Interviewer: Which surface of this Alphaproteobacteria toxin does the nanobody cover?

Target: MTKLLRFTPAARADLAGIWNYTARHWDTQQADRYLEEVHGVCLALATGEMVSRPVDLRPGTRKARSGSHMVYVREGADTLDVIRILHQRQDVERHL

Starting nanobody: QLQLVESGGGLVQAGGSMRLSCAASGSVYNYMMGWHRQAPGKQRELVAAILGKITFYDDSVKGRFTISRDNTKNTVYLQMNSLKVEDTAVYYCAREDDSDRGTKTYWGQGTQVTVSS

Modelled complex:
């Protein structure tokens, strides 16, 4: 059963930043493809096609990888809330 | 200076449909474009947003509203179907410019949508 996929304001800002960074360093077509891939991971989590992993020392928060980024979520019974999308080398404690 | 001009609002019966337009004086493709609404006495809330080919919707409008855009006309649309009285609000178009210095949001002046029962 597909959960309702939702994005926090911070997660939407993360996506915009990723898009802008990718477009600056490569091009807009690559930015679109990268964002579609990240969004696809979010949808796969919501459908159950992809399984998230726990985040150490952060009960209730789970993660999944997309390219160079990690998608952080909170999974409810009927909802999947994307809370942050951070580069895999970013300080999780400072951003979560 | 970027200008956003909303149009298409008005009075509609519950169950009806309405399409809002947001004409921008600049690009709408490279930015998070959104529709927000504010009912009397309530905080402004995101209704729908579009970035690249990705769309986002508030739970209350999913399946009823569709955001889209025409990049050649620098225009963003909100198609609203199956309207309910609780959709009554002023609807604002927004563009979020994200940069190293932070996020700046440009707002339109709003268009009133009133849904009568």
């Amino acid at each position: 059963m597909t959960k309702l996929l939702r994005f926090t304001p911070a997660a939407r800002a993360d996506l915009a930043g990723i898009w802008n960074y990718t477009a600056r360093h490569w091009d807009t077509q690559q930015a679109d493809r990268y964002l579609e891939e990240v969004h696809g991971v979010c949808l796969a989590l919501a459908t159950g096609e992809m399984v998230s992993r726990p985040v150490d020392l952060r009960p209730g928060t789970r993660k999944a990888r997309s390219g160079s980024h990690m998608v952080y979520v909170r999974e409810g019974a009927d909802t999947l809330d994307v809370i942050r999308i951070l580069h895999q080398r970013q300080d999780v404690e400072r951003h979560l | 200076q970027l200008q956003l001009v909303e149009s298409g609002g008005g009075l509609v019966q519950a169950g009806g449909s309405m399409r809002l337009s947001c004409a921008a004086s600049g690009s709408v493709y490279n930015y998070m474009m959104g529709w927000h609404r504010q009912a009397p006495g309530k905080q402004r809330e995101l209704v729908a947003a579009i970035l690249g080919k990705i769309t986002f919707y508030d739970d209350s409008v999913k399946g009823r509203f569709t955001i889209s855009r025409d990049n050649t006309k620098n225009t963003v649309y909100l198609q609203m179907n199956s309207l309910k009285v609780e959709d009554t609000a002023v609807y604002y178009c927004a563009r979020e410019d994200d940069s190293d210095r932070g996020t700046k949001t440009y707002w339109g002046q709003g268009t009133q949508v009133t849904v009568s029962s």

Designer: It covers a helical face and a neighboring strand. All structures and binding changes here are computed, not measured. Numbering runs sequentially along each chain, and residues belong to the nanobody unless assigned to the target.

Interviewer: The first step is K53→D/I54→Q, in CDR2. K53 touches target E36, and I54 touches target E36 and H39. What happens?

Designer: Predicted binding is greatly reduced, with no reliable pose. Aspartate may repel target E36, and glutamine may weaken nonpolar packing, but their effects aren't separated.

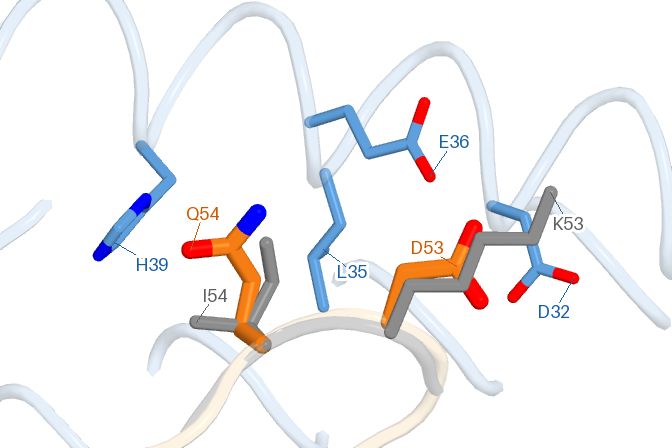
K53→D/I54→Q is overlaid on the earlier pose near target E36 and H39, with old side chains gray, new ones orange and target residues blue. Here and below, any dashes link polar atoms that lie close in one sampled model; the text counts only contacts that most of the models share.

Interviewer: And Y29→R/N30→R/D100→A? In CDR1, Y29 and N30 touch target W19, and Y29 also meets target T28 and hydrogen-bonds to target D32. D100, in CDR3, has no steady partner.

Designer: Predicted binding is essentially unchanged, so the start remains the current lead. R29 hydrogen-bonds to target T28 and pairs with target D32. R30 touches target W19 and adds a backbone hydrogen bond with target N20, while framework K62 bonds to target L5's backbone. A100 stays unengaged. The polar gains may only offset lost aromatic packing.

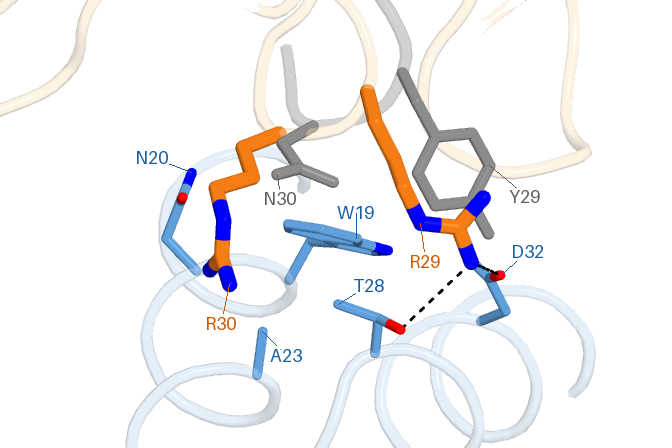
Y29→R and N30→R appear beside target W19, N20, T28 and D32.

Interviewer: What about N30→Y/L51→I/F56→E? N30 touches target W19. In CDR2, L51 rests on target L15, A16, W19 and L35, and F56 on target F7, R12 and L15.

Designer: This is expected to be a much weaker binder, and its placement is uncertain. Swapping a ring for a charge beside nonpolar residues is a plausible cause, though any of the three could contribute.

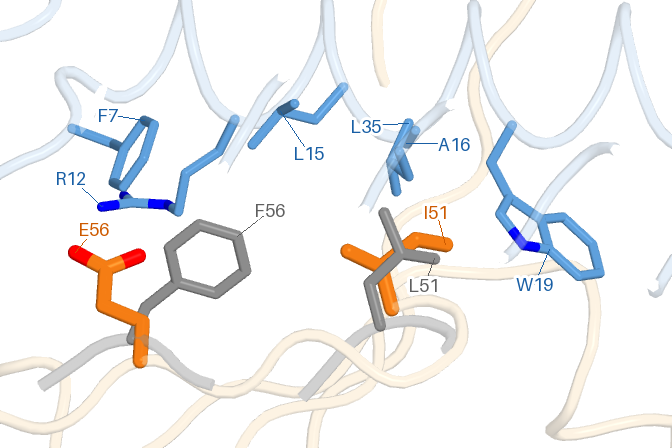
L51→I and F56→E are shown with target F7, R12, L15 and W19.

Interviewer: And L51→E alone, replacing the leucine against target L15, A16, W19 and L35?

Designer: It is predicted to be very harmful, and no convincing pose emerges. That greasy patch probably cannot compensate for stripping water from a carboxylate.

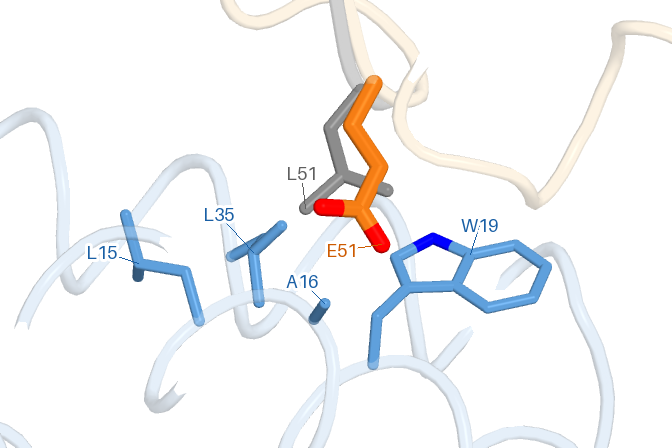
L51→E is overlaid on the earlier pose among target L15, A16, W19 and L35.

Interviewer: M32, in CDR1, lies against target R12. What does M32→Y do?

Designer: The variant is predicted to bind far more weakly. It has no dependable pose, so I can only suggest that the rigid ring fits poorly where a flexible chain lay.

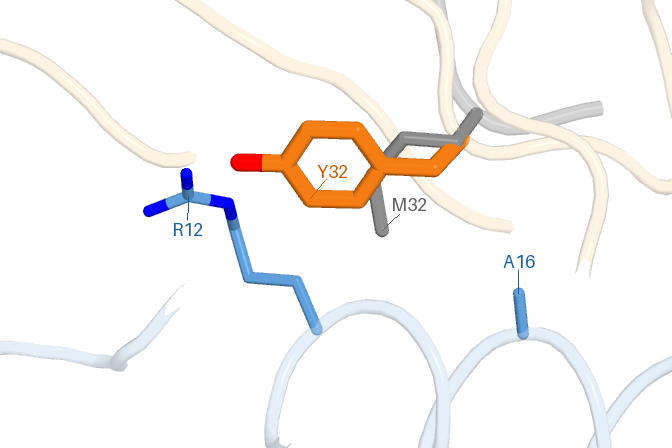
M32→Y appears with target R12 and A16.

Interviewer: How about N30→K/M32→E/K53→R, where the old residues touch target W19, R12 and E36, respectively?

Designer: Predicted binding is improved, and this becomes the current lead. K30 still touches target W19, although L51 no longer does. E32 forms a salt bridge with target R12, while R53 forms one with target E36 and reaches target D32. Better charge matching probably helps.

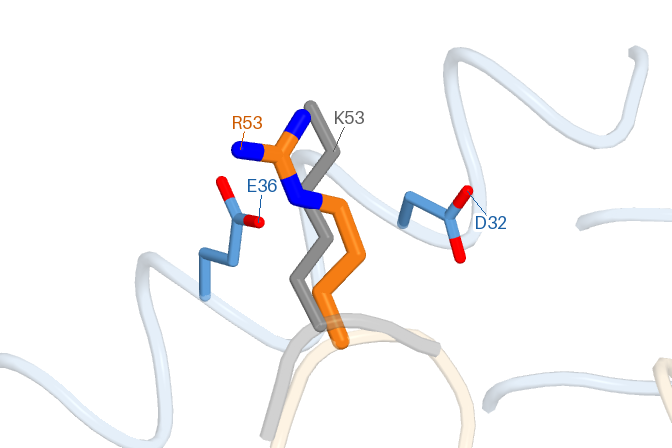
K53→R is shown beside target D32 and E36.

Interviewer: D98, in CDR3, only grazes target A13 and A16. What comes of D98→Y?

Designer: It is predicted to be helpful and is carried forward. Tyrosine settles against both alanines, whose small side chains likely leave room for a ring to lie on the helix.

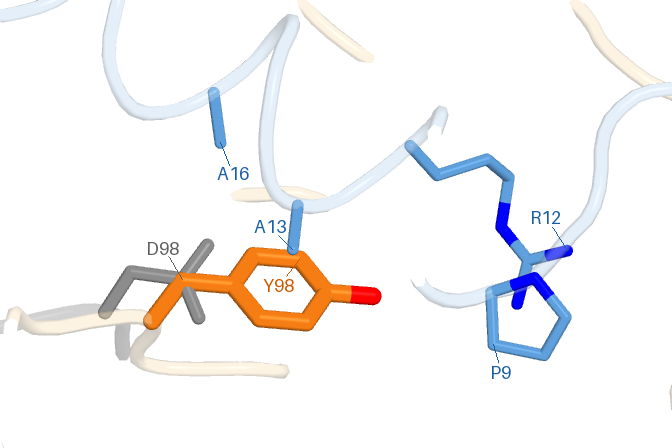
D98→Y appears with target P9, R12, A13 and A16.

Interviewer: Next is G52→S/I54→L. G52, in CDR2, skims target W19 and D32, while I54 now touches target L35, E36 and H39.

Designer: This variant is predicted to bind more tightly and becomes the current lead. S52 hydrogen-bonds to target D32, and L54 keeps the same neighbors. The new bond could explain the gain, but so could leucine's shape.

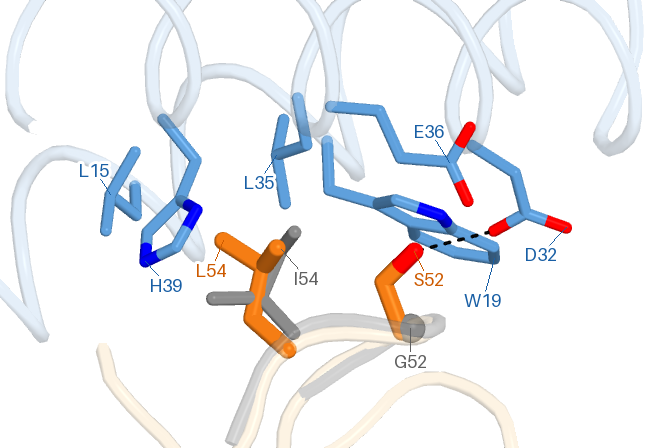
G52→S/I54→L is shown with target D32, L35, E36 and H39.

Interviewer: What about L54→W/Y98→R? L54 meets target L35, E36 and H39, and Y98 covers target A13 and A16.

Designer: Predicted binding is sharply reduced. W54 contacts target F7, L15, L35, V38 and H39. R98 keeps both alanines but brings positive charge near target R12. E32 loses its packing on that arginine, and R53 loses its packing and salt bridge with target D32. Repulsion and bulk may both disturb the fit.

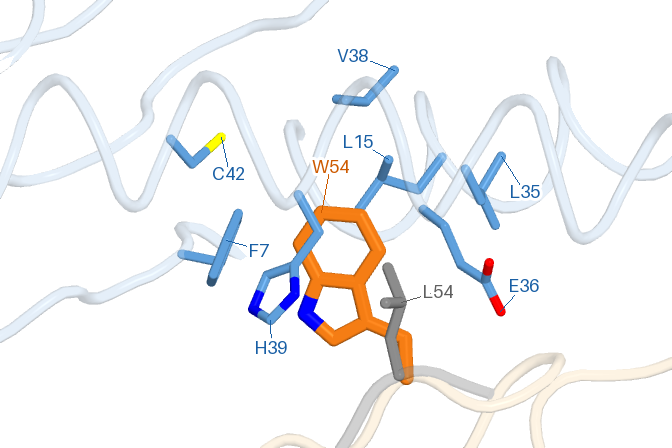
L54→W appears among target F7, L15, L35, V38 and H39.

Interviewer: And Y29→H/A49→W/S52→M? Y29 touches target W19 and T28, both Y29 and S52 hydrogen-bond to target D32, and A49, in CDR2, brushes target R12.

Designer: Together they are predicted to be very harmful. W49 meets target F7 and R12, M52 meets target W19 and L35, and Y98 reaches target R12. However, H29 has no steady contact, both hydrogen bonds vanish, and L51, R53 and F56 each lose some packing. The larger residues may displace their neighbors.

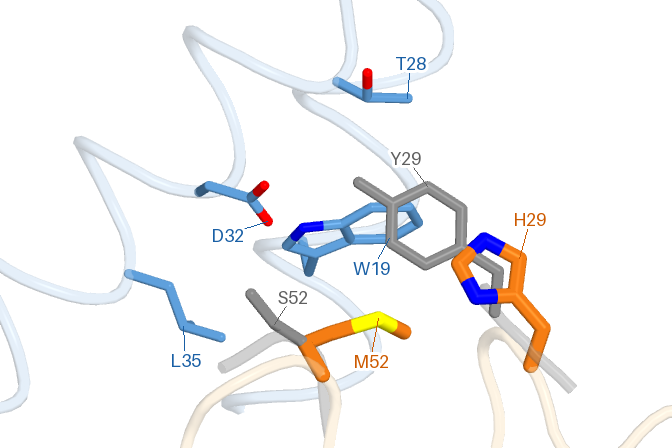
Y29→H and S52→M are shown with target W19, T28, D32 and L35.

Interviewer: K30 leans on target W19. What does K30→R change?

Designer: It is predicted to be harmless, without clear benefit, so K30 stays. Arginine touches the same tryptophan, suggesting either long chain serves.

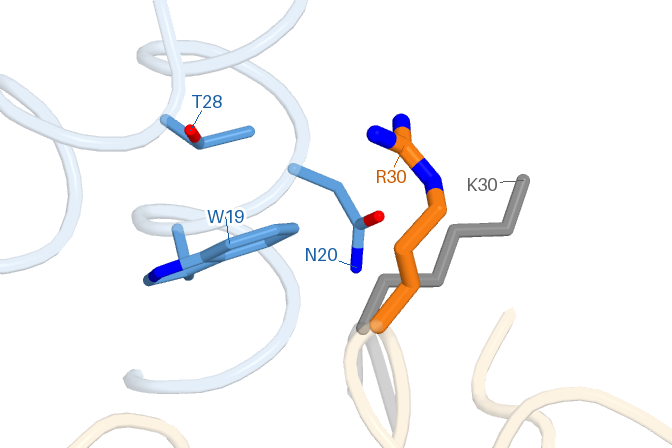
K30→R appears near target W19, N20 and T28.

Interviewer: Take Y29→H/F56→D. Y29 engages target W19, T28 and D32, and F56 covers target F7, R12 and L15.

Designer: A much weaker binder is expected. D56 gains a salt bridge with target R12, and K30 a backbone hydrogen bond with target N20. But H29 hardly reaches target W19, E32 and R53 lose packing, and framework D59 loses its salt bridge with target R6. The new bonds apparently cannot replace what the original rings supply.

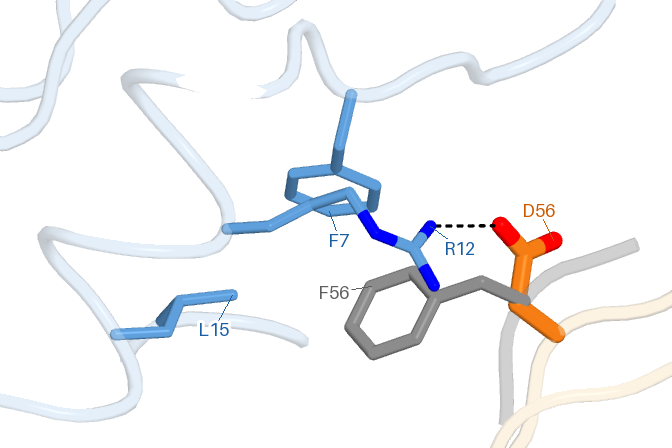
F56→D is shown with target F7, R12 and L15.

Interviewer: What of S52→E/L54→I/F56→W? S52 bonds to target D32, L54 touches target L35, E36 and H39, and F56 touches target F7, R12 and L15.

Designer: Predicted binding is greatly reduced, with no trustworthy pose. Earlier leads accommodate I54, so suspicion falls more on glutamate's charge or tryptophan's size.

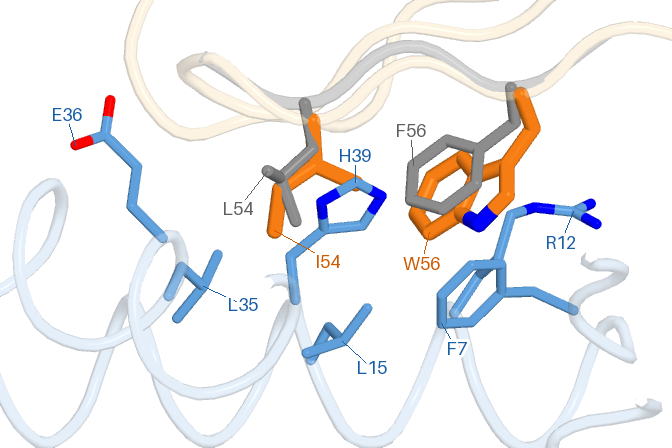
L54→I and F56→W are overlaid on the earlier pose near target F7, R12, L35 and H39.

Interviewer: And S52→E by itself, replacing the serine bonded to target D32?

Designer: It is predicted to bind more weakly. E52 touches target W19 but sits near the like charge of target D32, and Y29 loses its hold on target T28 and D32. Repulsion is the likely cause. The milder loss suggests this mutation explains only part of the previous step.

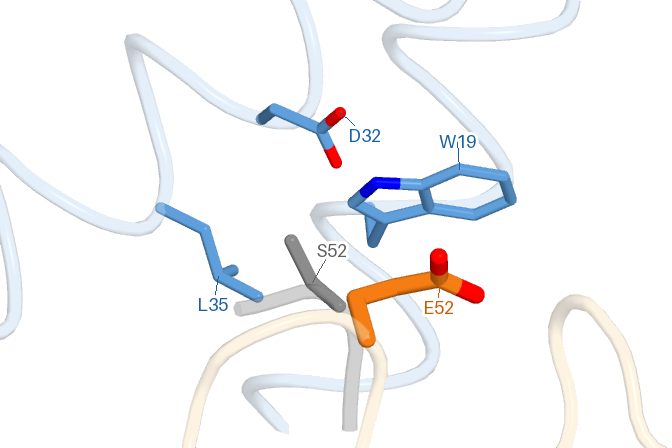
S52→E appears beside target W19, D32 and L35.

Interviewer: E32 packs against target R12 and pairs with its charge. What about reverting it, E32→M?

Designer: That is predicted to be harmful. Methionine keeps the packing but not the salt bridge, which suggests glutamate's charge contributes in its own right.

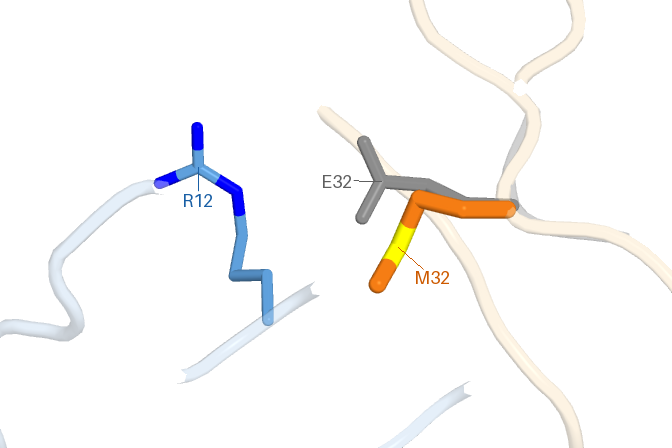
E32→M is shown with target R12.

Interviewer: How does L51→E/S52→T fare? L51 sits on target L15, A16 and L35, and S52 bonds to target D32.

Designer: It is expected to be a far weaker binder and cannot be placed confidently. This echoes L51→E alone, probably through charge burial, and says little about threonine.

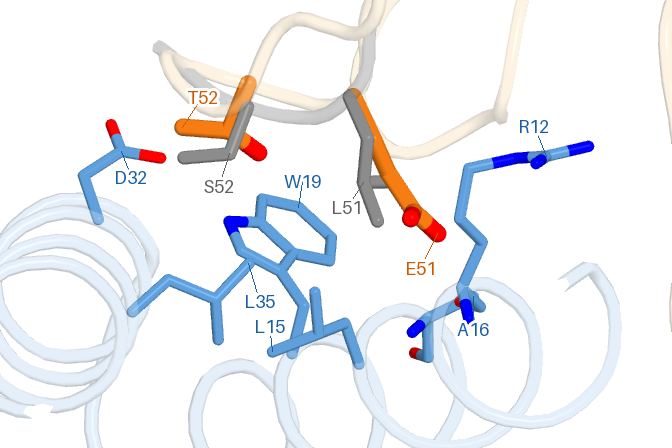
L51→E/S52→T is overlaid on the earlier pose near target L15, A16, D32 and L35.

Interviewer: And A49→E/R53→K? A49 just brushes target R12, while R53 forms salt bridges with target D32 and E36.

Designer: Predicted binding is much reduced. E49 pairs with target R12, but E32 loses its packing there, and K53 bridges only to target E36. The glutamates may compete for one arginine, and lysine may be less able to span both target acids.

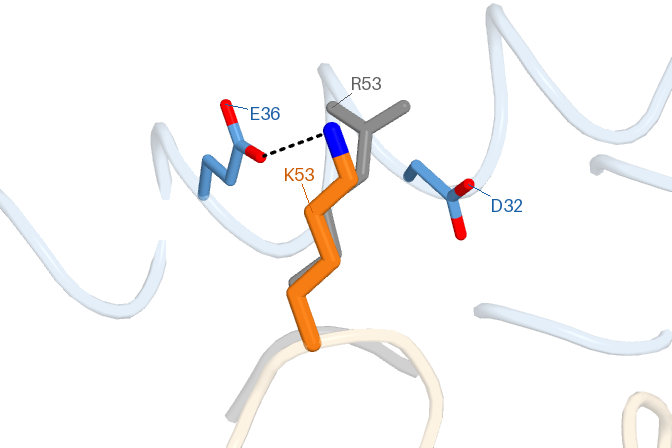
R53→K appears with target D32 and E36.

Interviewer: Which design comes out best overall?

Designer: The one carrying N30→K/M32→E/G52→S/K53→R/I54→L/D98→Y. It is predicted to bind much more tightly than the start, with a confidently modelled interface.

Final nanobody: QLQLVESGGGLVQAGGSMRLSCAASGSVYKYEMGWHRQAPGKQRELVAAILSRLTFYDDSVKGRFTISRDNTKNTVYLQMNSLKVEDTAVYYCAREDYSDRGTKTYWGQGTQVTVSS

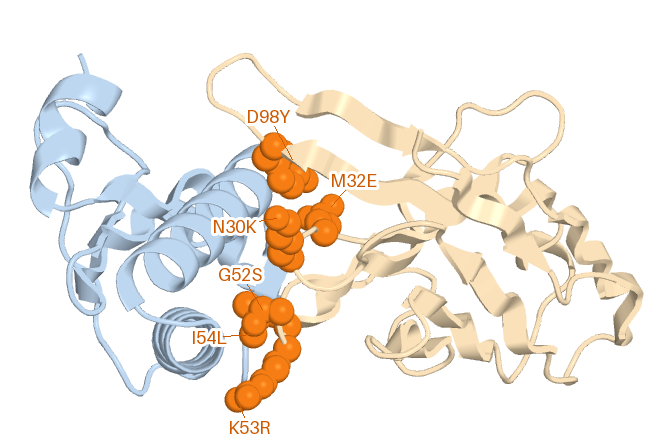
The final complex shows the target in pale blue and the nanobody in pale orange, with side chains that differ from the start as orange spheres.

Interviewer: What does this target want from a binder?

Designer: The predictions favor a nonpolar center, with L51, L54 and F56 covering the patch around target F7, L15 and L35. They also favor aromatic rings alongside it: Y29 on target W19, and Y98 on target A13 and A16.

Around these, they favor matched polar groups: an acid at 32 for target R12, a small hydrogen-bond donor at 52 for target D32, and arginine at 53 for target D32 and E36. Framework D59 and K62 hold the target's strand, while position 30 accepts lysine or arginine.

They disfavor glutamate at 51 or 52 and tyrosine at 32. Acids at 56, larger residues at 49 and tryptophan at 54 also look risky, though that evidence comes only from combined mutations. An added contact tends not to improve predicted binding when it comes at the cost of established ones.